# Designing a minibinder against zebrafish FGF8b

Our target was fibroblast growth factor 8b from Danio rerio.

Target sequence: SISMPNFKHHVTEQSRLSDRMSRRLTRTYQLYSRTSGKHVQVLGNKRVNANAEDGDIHAKLVVETDTFGSRVRIRGAKTGYYICMNKKGKLIGRRKGRGKDCIFTEIVLENNYTALQNAKYKGWYMAFTRKGRPRKAMQTRQHQREAHFMKRLPRGHLLTEQKPFDLIPYPLNKRTKHHQRASVN

Starting binder: NKKLTDEEENEEEVKEVEKKEKKEFERLMRIVKRELRLLGLSEEWEEFKRYMEGRFERAKEPSPAAMKGVLWQLRNTIKFLEKARREANQ

Here is the predicted structure of the unmutated complex.
Amino acid sequence: SISMPNFKHHVTEQSRLSDRMSRRLTRTYQLYSRTSGKHVQVLGNKRVNANAEDGDIHAKLVVETDTFGSRVRIRGAKTGYYICMNKKGKLIGRRKGRGKDCIFTEIVLENNYTALQNAKYKGWYMAFTRKGRPRKAMQTRQHQREAHFMKRLPRGHLLTEQKPFDLIPYPLNKRTKHHQRASVN
Amino acid sequence: NKKLTDEEENEEEVKEVEKKEKKEFERLMRIVKRELRLLGLSEEWEEFKRYMEGRFERAKEPSPAAMKGVLWQLRNTIKFLEKARREANQ
Repeated sequence: SISMPNFKHHVTEQSRLSDRMSRRLTRTYQLYSRTSGKHVQVLGNKRVNANAEDGDIHAKLVVETDTFGSRVRIRGAKTGYYICMNKKGKLIGRRKGRGKDCIFTEIVLENNYTALQNAKYKGWYMAFTRKGRPRKAMQTRQHQREAHFMKRLPRGHLLTEQKPFDLIPYPLNKRTKHHQRASVN
Repeated sequence: NKKLTDEEENEEEVKEVEKKEKKEFERLMRIVKRELRLLGLSEEWEEFKRYMEGRFERAKEPSPAAMKGVLWQLRNTIKFLEKARREANQ
């Protein structure tokens, strides 16, 4: 059976779990390109390349998991742009990463590298040349070195938890208004 | 009639995603309202509605993960209420 206190408690706990899940779905790391020997970055001019040195502020990527699976959105920590793929098979930075063209499926290969397949343009992979230039996706297959990455923490990296997106608690029993922590707003 | 640029196609896709999220939020909210009514908890609705609308609005800006969390929360609340209703009917 359910009552008012049980319902309010449920909502409170679900809000906390929702916020915790959002934070656990986000990681920060660098993506090392097998071919360039350097790291993936998205620059302020929205260009994407694999020329960032280890520890470069632009090499730091915020990686958001779309589900509990292997689908991710990747944005530059410095610039805020998401790495996406357009209909011409080119990697491009976008301010809002809401589209499926900004989602990649992580595929762990037998050689322990990771390939990143675009969720909108299936069969198209993130790829870079030896000089770190983006390679058009229609020219790239999963087994080619240009499409292989490793996740790396930068030198001196300190793992930083993101703040909860919502600090406003669900209102509880009337006793909370007398001696409880101050509410915002 | 006209072929869209890459940026225009992206903007349409983003709007479509946001529209679908809003429609899904509203759909789930209607289900919670109904379940609360069926359990005799209609008085909980207005406070819950205000709270979740606020969470939905605040989730729009930080990241897509925040919005997924809000929708996930509603689905779990519906499951919780449906379970309670089924048990009350046994």

Every structure and effect we discuss came from computation, and none from experiment.

## 1. Y51H+R55K+G69A

Our first mutant, Y51H+R55K+G69A, was predicted to be a probably neutral change. In the binder's second helix, His51 kept tyrosine's hydrogen bonds to target Ser15 and the Ile168 backbone, while Lys55 lost arginine's bonds to target Ser18 and Asp19. Ala69 added contact with target Ser22, so gains may have offset losses.

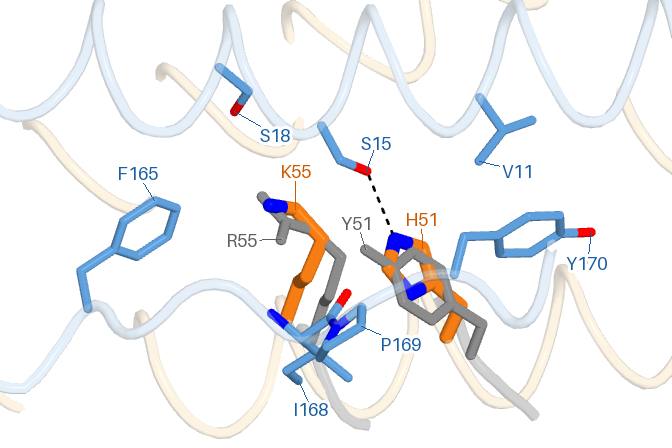
Y51H+R55K near target Ser15, Ser18, Ile168 and Tyr170, with old side chains gray, new ones orange and target residues blue. Throughout, dashed lines are the polar contacts of just the one model drawn; the text goes by what most predictions agree on, which may be fewer bonds.

## 2. Q73M

For Q73M, predicted affinity was essentially unaltered. On the third helix, methionine gave up glutamine's hydrogen bond to target Ser15 but lay against Gln14, Ser15 and Ser18, perhaps substituting packing for polar bonding.

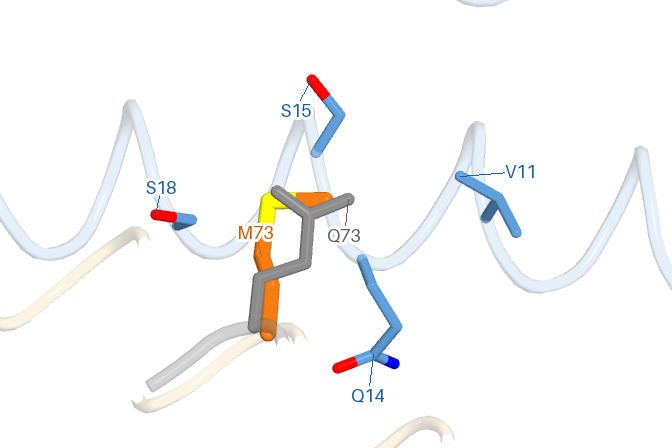
Q73M beside target Val11, Gln14, Ser15 and Ser18.

## 3. E43I

E43I had no appreciable effect on modelled binding. Early in the second helix, glutamate had rested against target Met4. Isoleucine, although hydrophobic like that methionine, only grazed it.

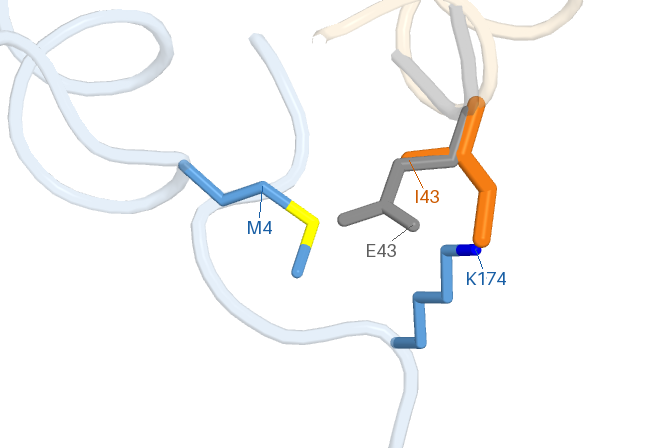
E43I with target Met4 and Lys174.

## 4. L81F

With L81F, what we saw was steady predicted binding. Leucine on the third helix already met target Phe7, and the larger phenylalanine also reached Ile2, apparently to little benefit. We still held the starting design.

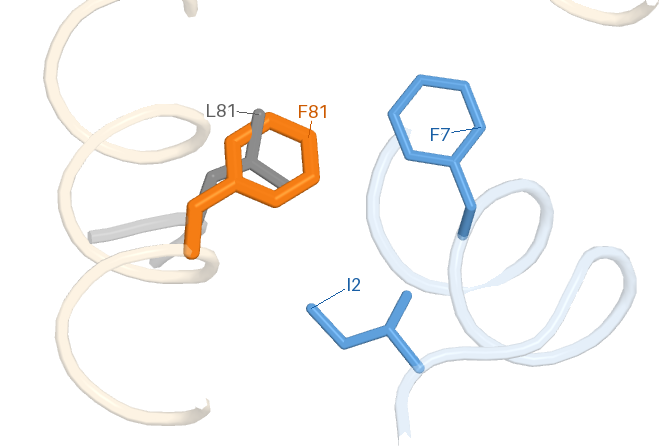
L81F next to target Ile2 and Phe7.

## 5. E12L

E12L was predicted to make the design bind better, and this became the best design so far. Neither side chain at this first-helix position touched the target consistently, so the contacts offered no explanation. Leucine may have steadied the helix by easing repulsion among its many glutamates.

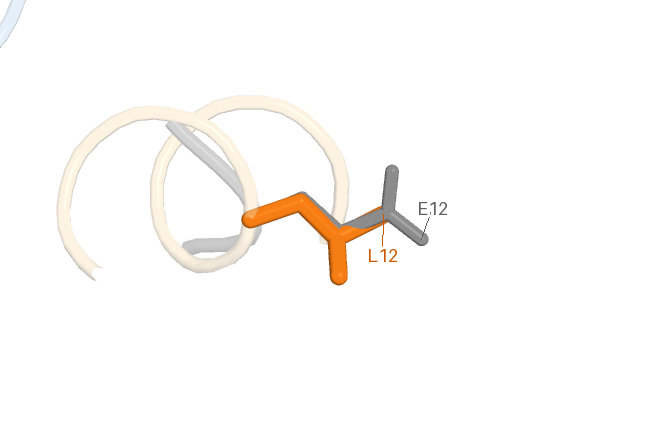
E12L, with no target residue near enough to draw.

## 6. D6Y+E44D+S63K

The binder was changed by D6Y+E44D+S63K, and what followed was impaired predicted binding. The shorter Asp44 still touched target Phe7 but lost glutamate's contact with Met4 and salt bridge to Lys8, one plausible cause. Tyr6 kept target Asn86 and added Ile92 and Arg94, while loop position 63 remained peripheral.

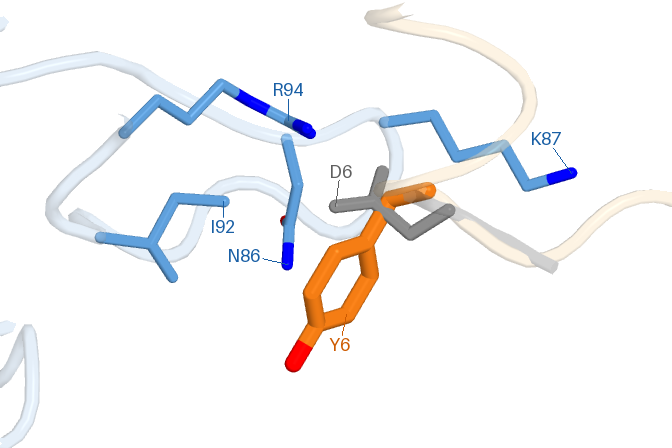
D6Y among target Asn86, Lys87, Ile92 and Arg94.

## 7. V14E+Y51F+R55L

V14E+Y51F+R55L was, by prediction, probably a worse binder. Without a hydroxyl, Phe51 lost the hydrogen bonds to target Ser15 and Ile168. Leu55 could not replace arginine's bonds to target Ser18 and Asp166, and Glu14 traded contact with target Arg98 for a hydrogen bond to the Gly97 backbone. Removing both neighboring polar groups from the second helix may have been too much.

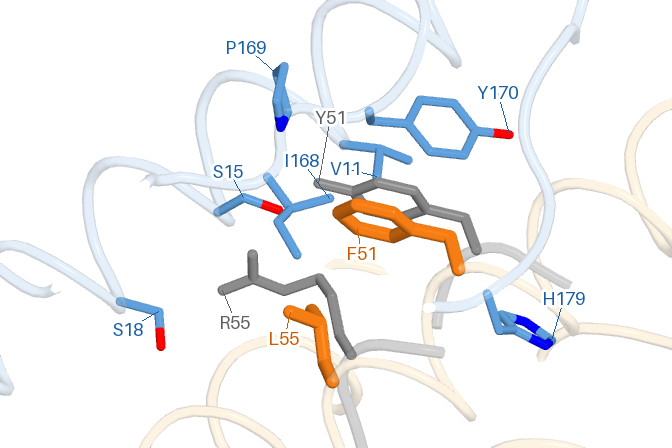
Y51F+R55L near target Ser15, Ser18, Ile168 and Tyr170.

## 8. T5S+Y51L+P64S

Computed affinity for T5S+Y51L+P64S roughly matched the best design so far. Leu51 abandoned tyrosine's contacts for target Leu172, suggesting that hydrogen bonds here were dispensable. Where proline had packed against target Arg73, Ser64 hydrogen-bonded to it, possibly compensating. Binder position 5 stayed off the interface.

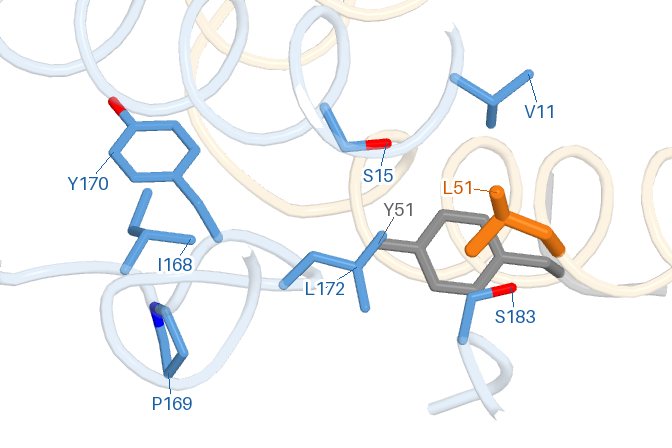
Y51L with target Ser15, Tyr170 and Leu172.

## 9. N10Y+E44D+P64V

N10Y+E44D+P64V was unfavorable for predicted binding. Yet Tyr10 added a hydrogen bond to the target's Lys96 backbone, Val64 reached target Arg98, and Asp44 formed salt bridges with target Lys8 and Arg175. These contacts did not explain the decline. E44D had now appeared in two poorer mutants, though never alone.

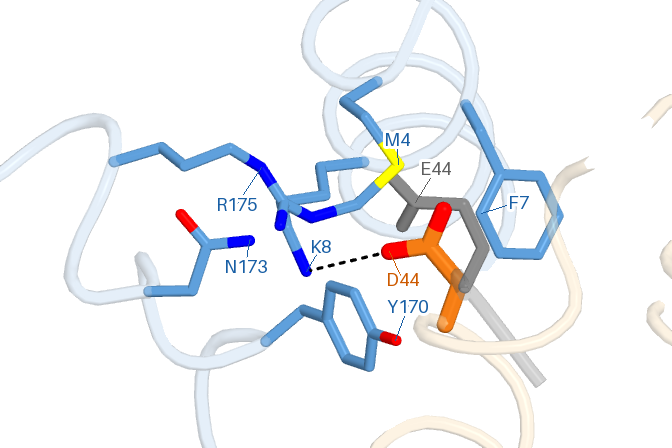
E44D beside target Met4, Phe7, Lys8 and Arg175.

## 10. L41M

When L41M was introduced, modelled binding held steady. At the start of the second helix, methionine kept leucine's contact with target Ile2 and extended to Phe7. Once again, reaching further across this hydrophobic patch brought no clear gain.

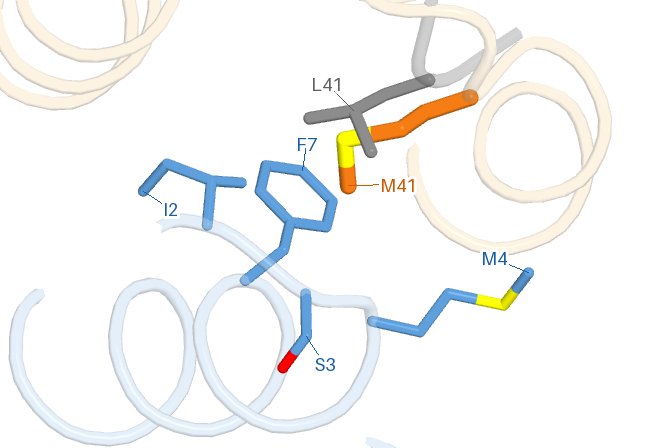
L41M near target Ile2, Ser3, Met4 and Phe7.

## 11. Y51H+P62A+A65V

Y51H+P62A+A65V was computed to make the design bind better, and all three substitutions joined E12L in the best design so far. Alanine at binder position 65 had touched only target Leu25, whereas the bulkier valine also met Ser22 and Glu64. Ala62 settled against target Phe165, which proline had merely brushed, and His51 preserved the hydrogen bond to target Ser15. Closer packing around the turn into the third helix was a plausible reason, but we could not credit any single substitution.

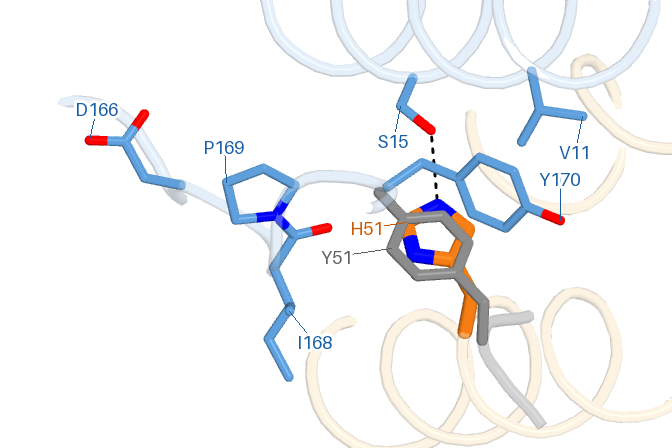
Y51H with target Ser15, Pro169 and Tyr170.

## 12. L39K+L41V+G69Q

Changing the binder by L39K+L41V+G69Q had no net effect on predicted binding. Lys39 gained contact with target Ser1 and Ile2, while the shorter Val41 withdrew from Ile2. Gln69 retained glycine's backbone hydrogen bond to target Ser18 and added packing against Met21 and Ser22, so there was evidently room for a side chain.

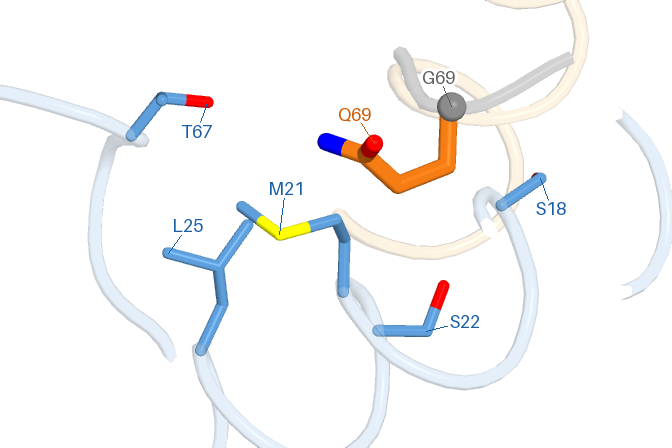
G69Q beside target Ser18, Met21 and Ser22.

## 13. V17I+K22R+E82K

V17I+K22R+E82K was predicted to be a slightly better binder and was carried forward. On the first helix, Ile17 lay against target Arg98 as valine had, while binder positions 22 and 82 made no lasting contact. Elsewhere, binder Glu61 gained a salt bridge to target Lys96 and some first-helix contacts disappeared, leaving the cause unclear.

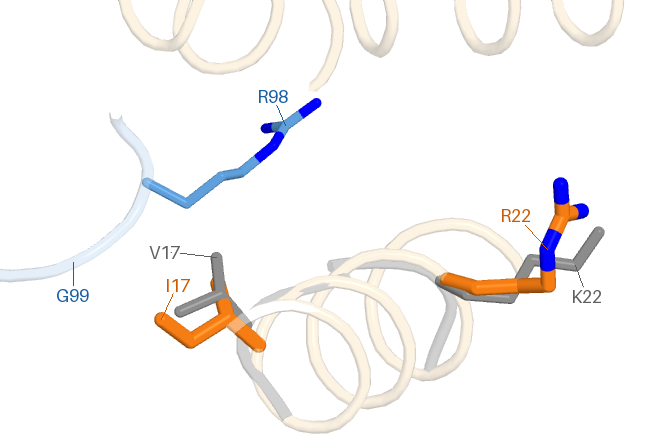
V17I+K22R with target Arg98 and Gly99.

## 14. E7D

Expected affinity was about the same after E7D. The shorter acid switched its salt bridge from target Lys46 to Arg94, suggesting that this basic surface offered the first helix alternative partners.

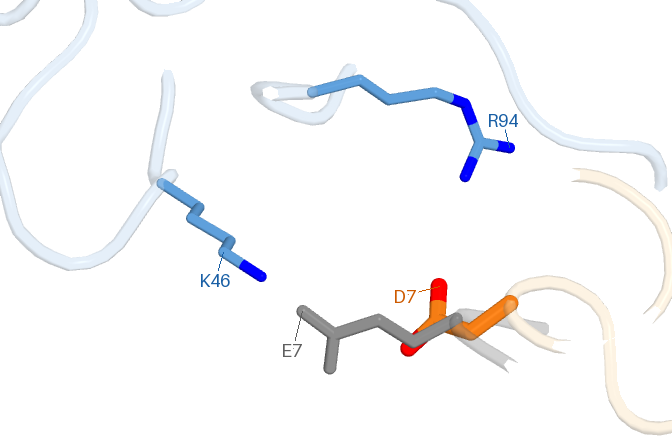
E7D with target Lys46 and Arg94.

## 15. V14I+P64M+N76T

V14I+P64M+N76T was strongly unfavorable for modelled binding. Ile14 kept valine's contacts with target Lys96 and Arg98, and Thr76 kept the hydrogen bond to target Gln14. Met64 still met target Arg73 but lost Arg98. Such modest changes hardly explained so large a drop, although a long, flexible methionine may have fitted poorly where proline began the third helix.

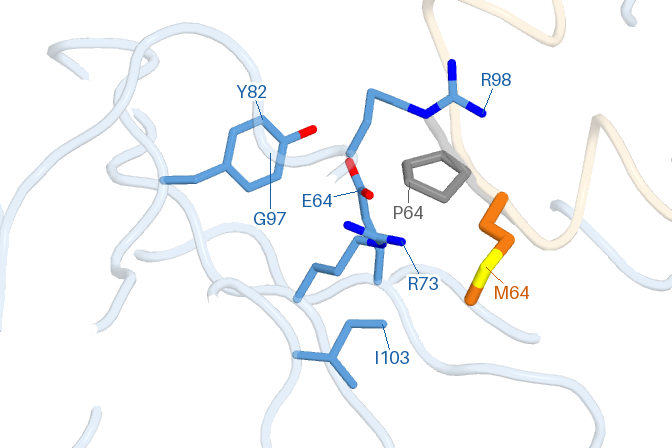
P64M among target Glu64, Arg73, Tyr82 and Arg98.

## 16. H51L+A62G+W72S

With H51L+A62G+W72S, we saw little movement in predicted binding. Leu51 lost the hydrogen bond to target Ser15 but lay against Tyr170 and Pro171. Gly62 left target Phe165, and Ser72 gave up tryptophan's contacts with target Leu17, Ser18 and Met21. New contacts, including binder Ser63 against target Phe165, may have compensated.

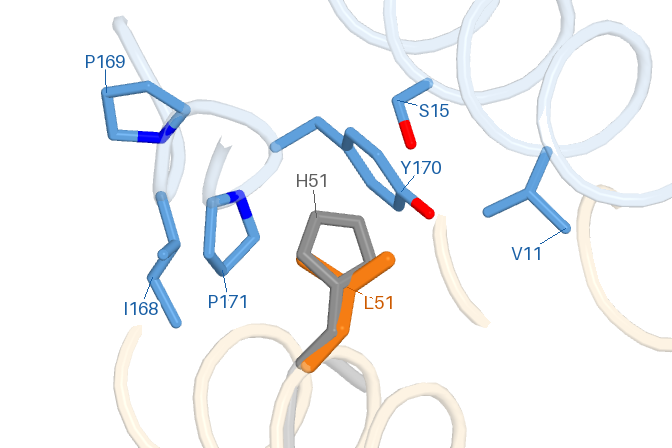
H51L near target Ser15, Tyr170 and Pro171.

## What the predictions favored

The best design overall was mutant 13, carrying E12L+V17I+K22R+Y51H+P62A+A65V+E82K. It was predicted to bind far better than the start, with moderate confidence in its interface.

Final binder: NKKLTDEEENELEVKEIEKKERKEFERLMRIVKRELRLLGLSEEWEEFKRHMEGRFERAKEASPVAMKGVLWQLRNTIKFLKKARREANQ

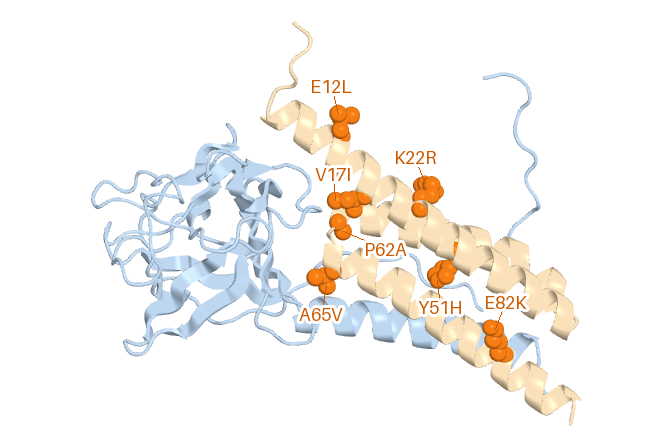
The final complex, with the target pale blue, the binder pale orange and substituted side chains as orange spheres.

So what did this target want? The predictions favored hydrophobic binder residues at 36, 41, 48, 80 and 81 over the target's Ile2 and Phe7 patch, where extra reach brought no gain. Along that target helix, polar binder residues His51, Arg55, Gln73, Asn76 and Thr77 supplied hydrogen bonds, though those at 51, 55 and 73 could each be lost in neutral mutants. Acids on the binder's first helix faced target Lys46, Lys87, Arg94, Lys96, Arg98 and Lys120.

The clearer predicted gains came with binder Leu12, away from the interface, and with the small hydrophobic Ala62 and Val65 alongside His51. Within the binder, the predictions argued against shortening Glu44, making 51 and 55 nonpolar together, replacing Val14, or putting valine or methionine at 64, where serine was tolerated. Each of those cautions came from combined substitutions and so remained tentative.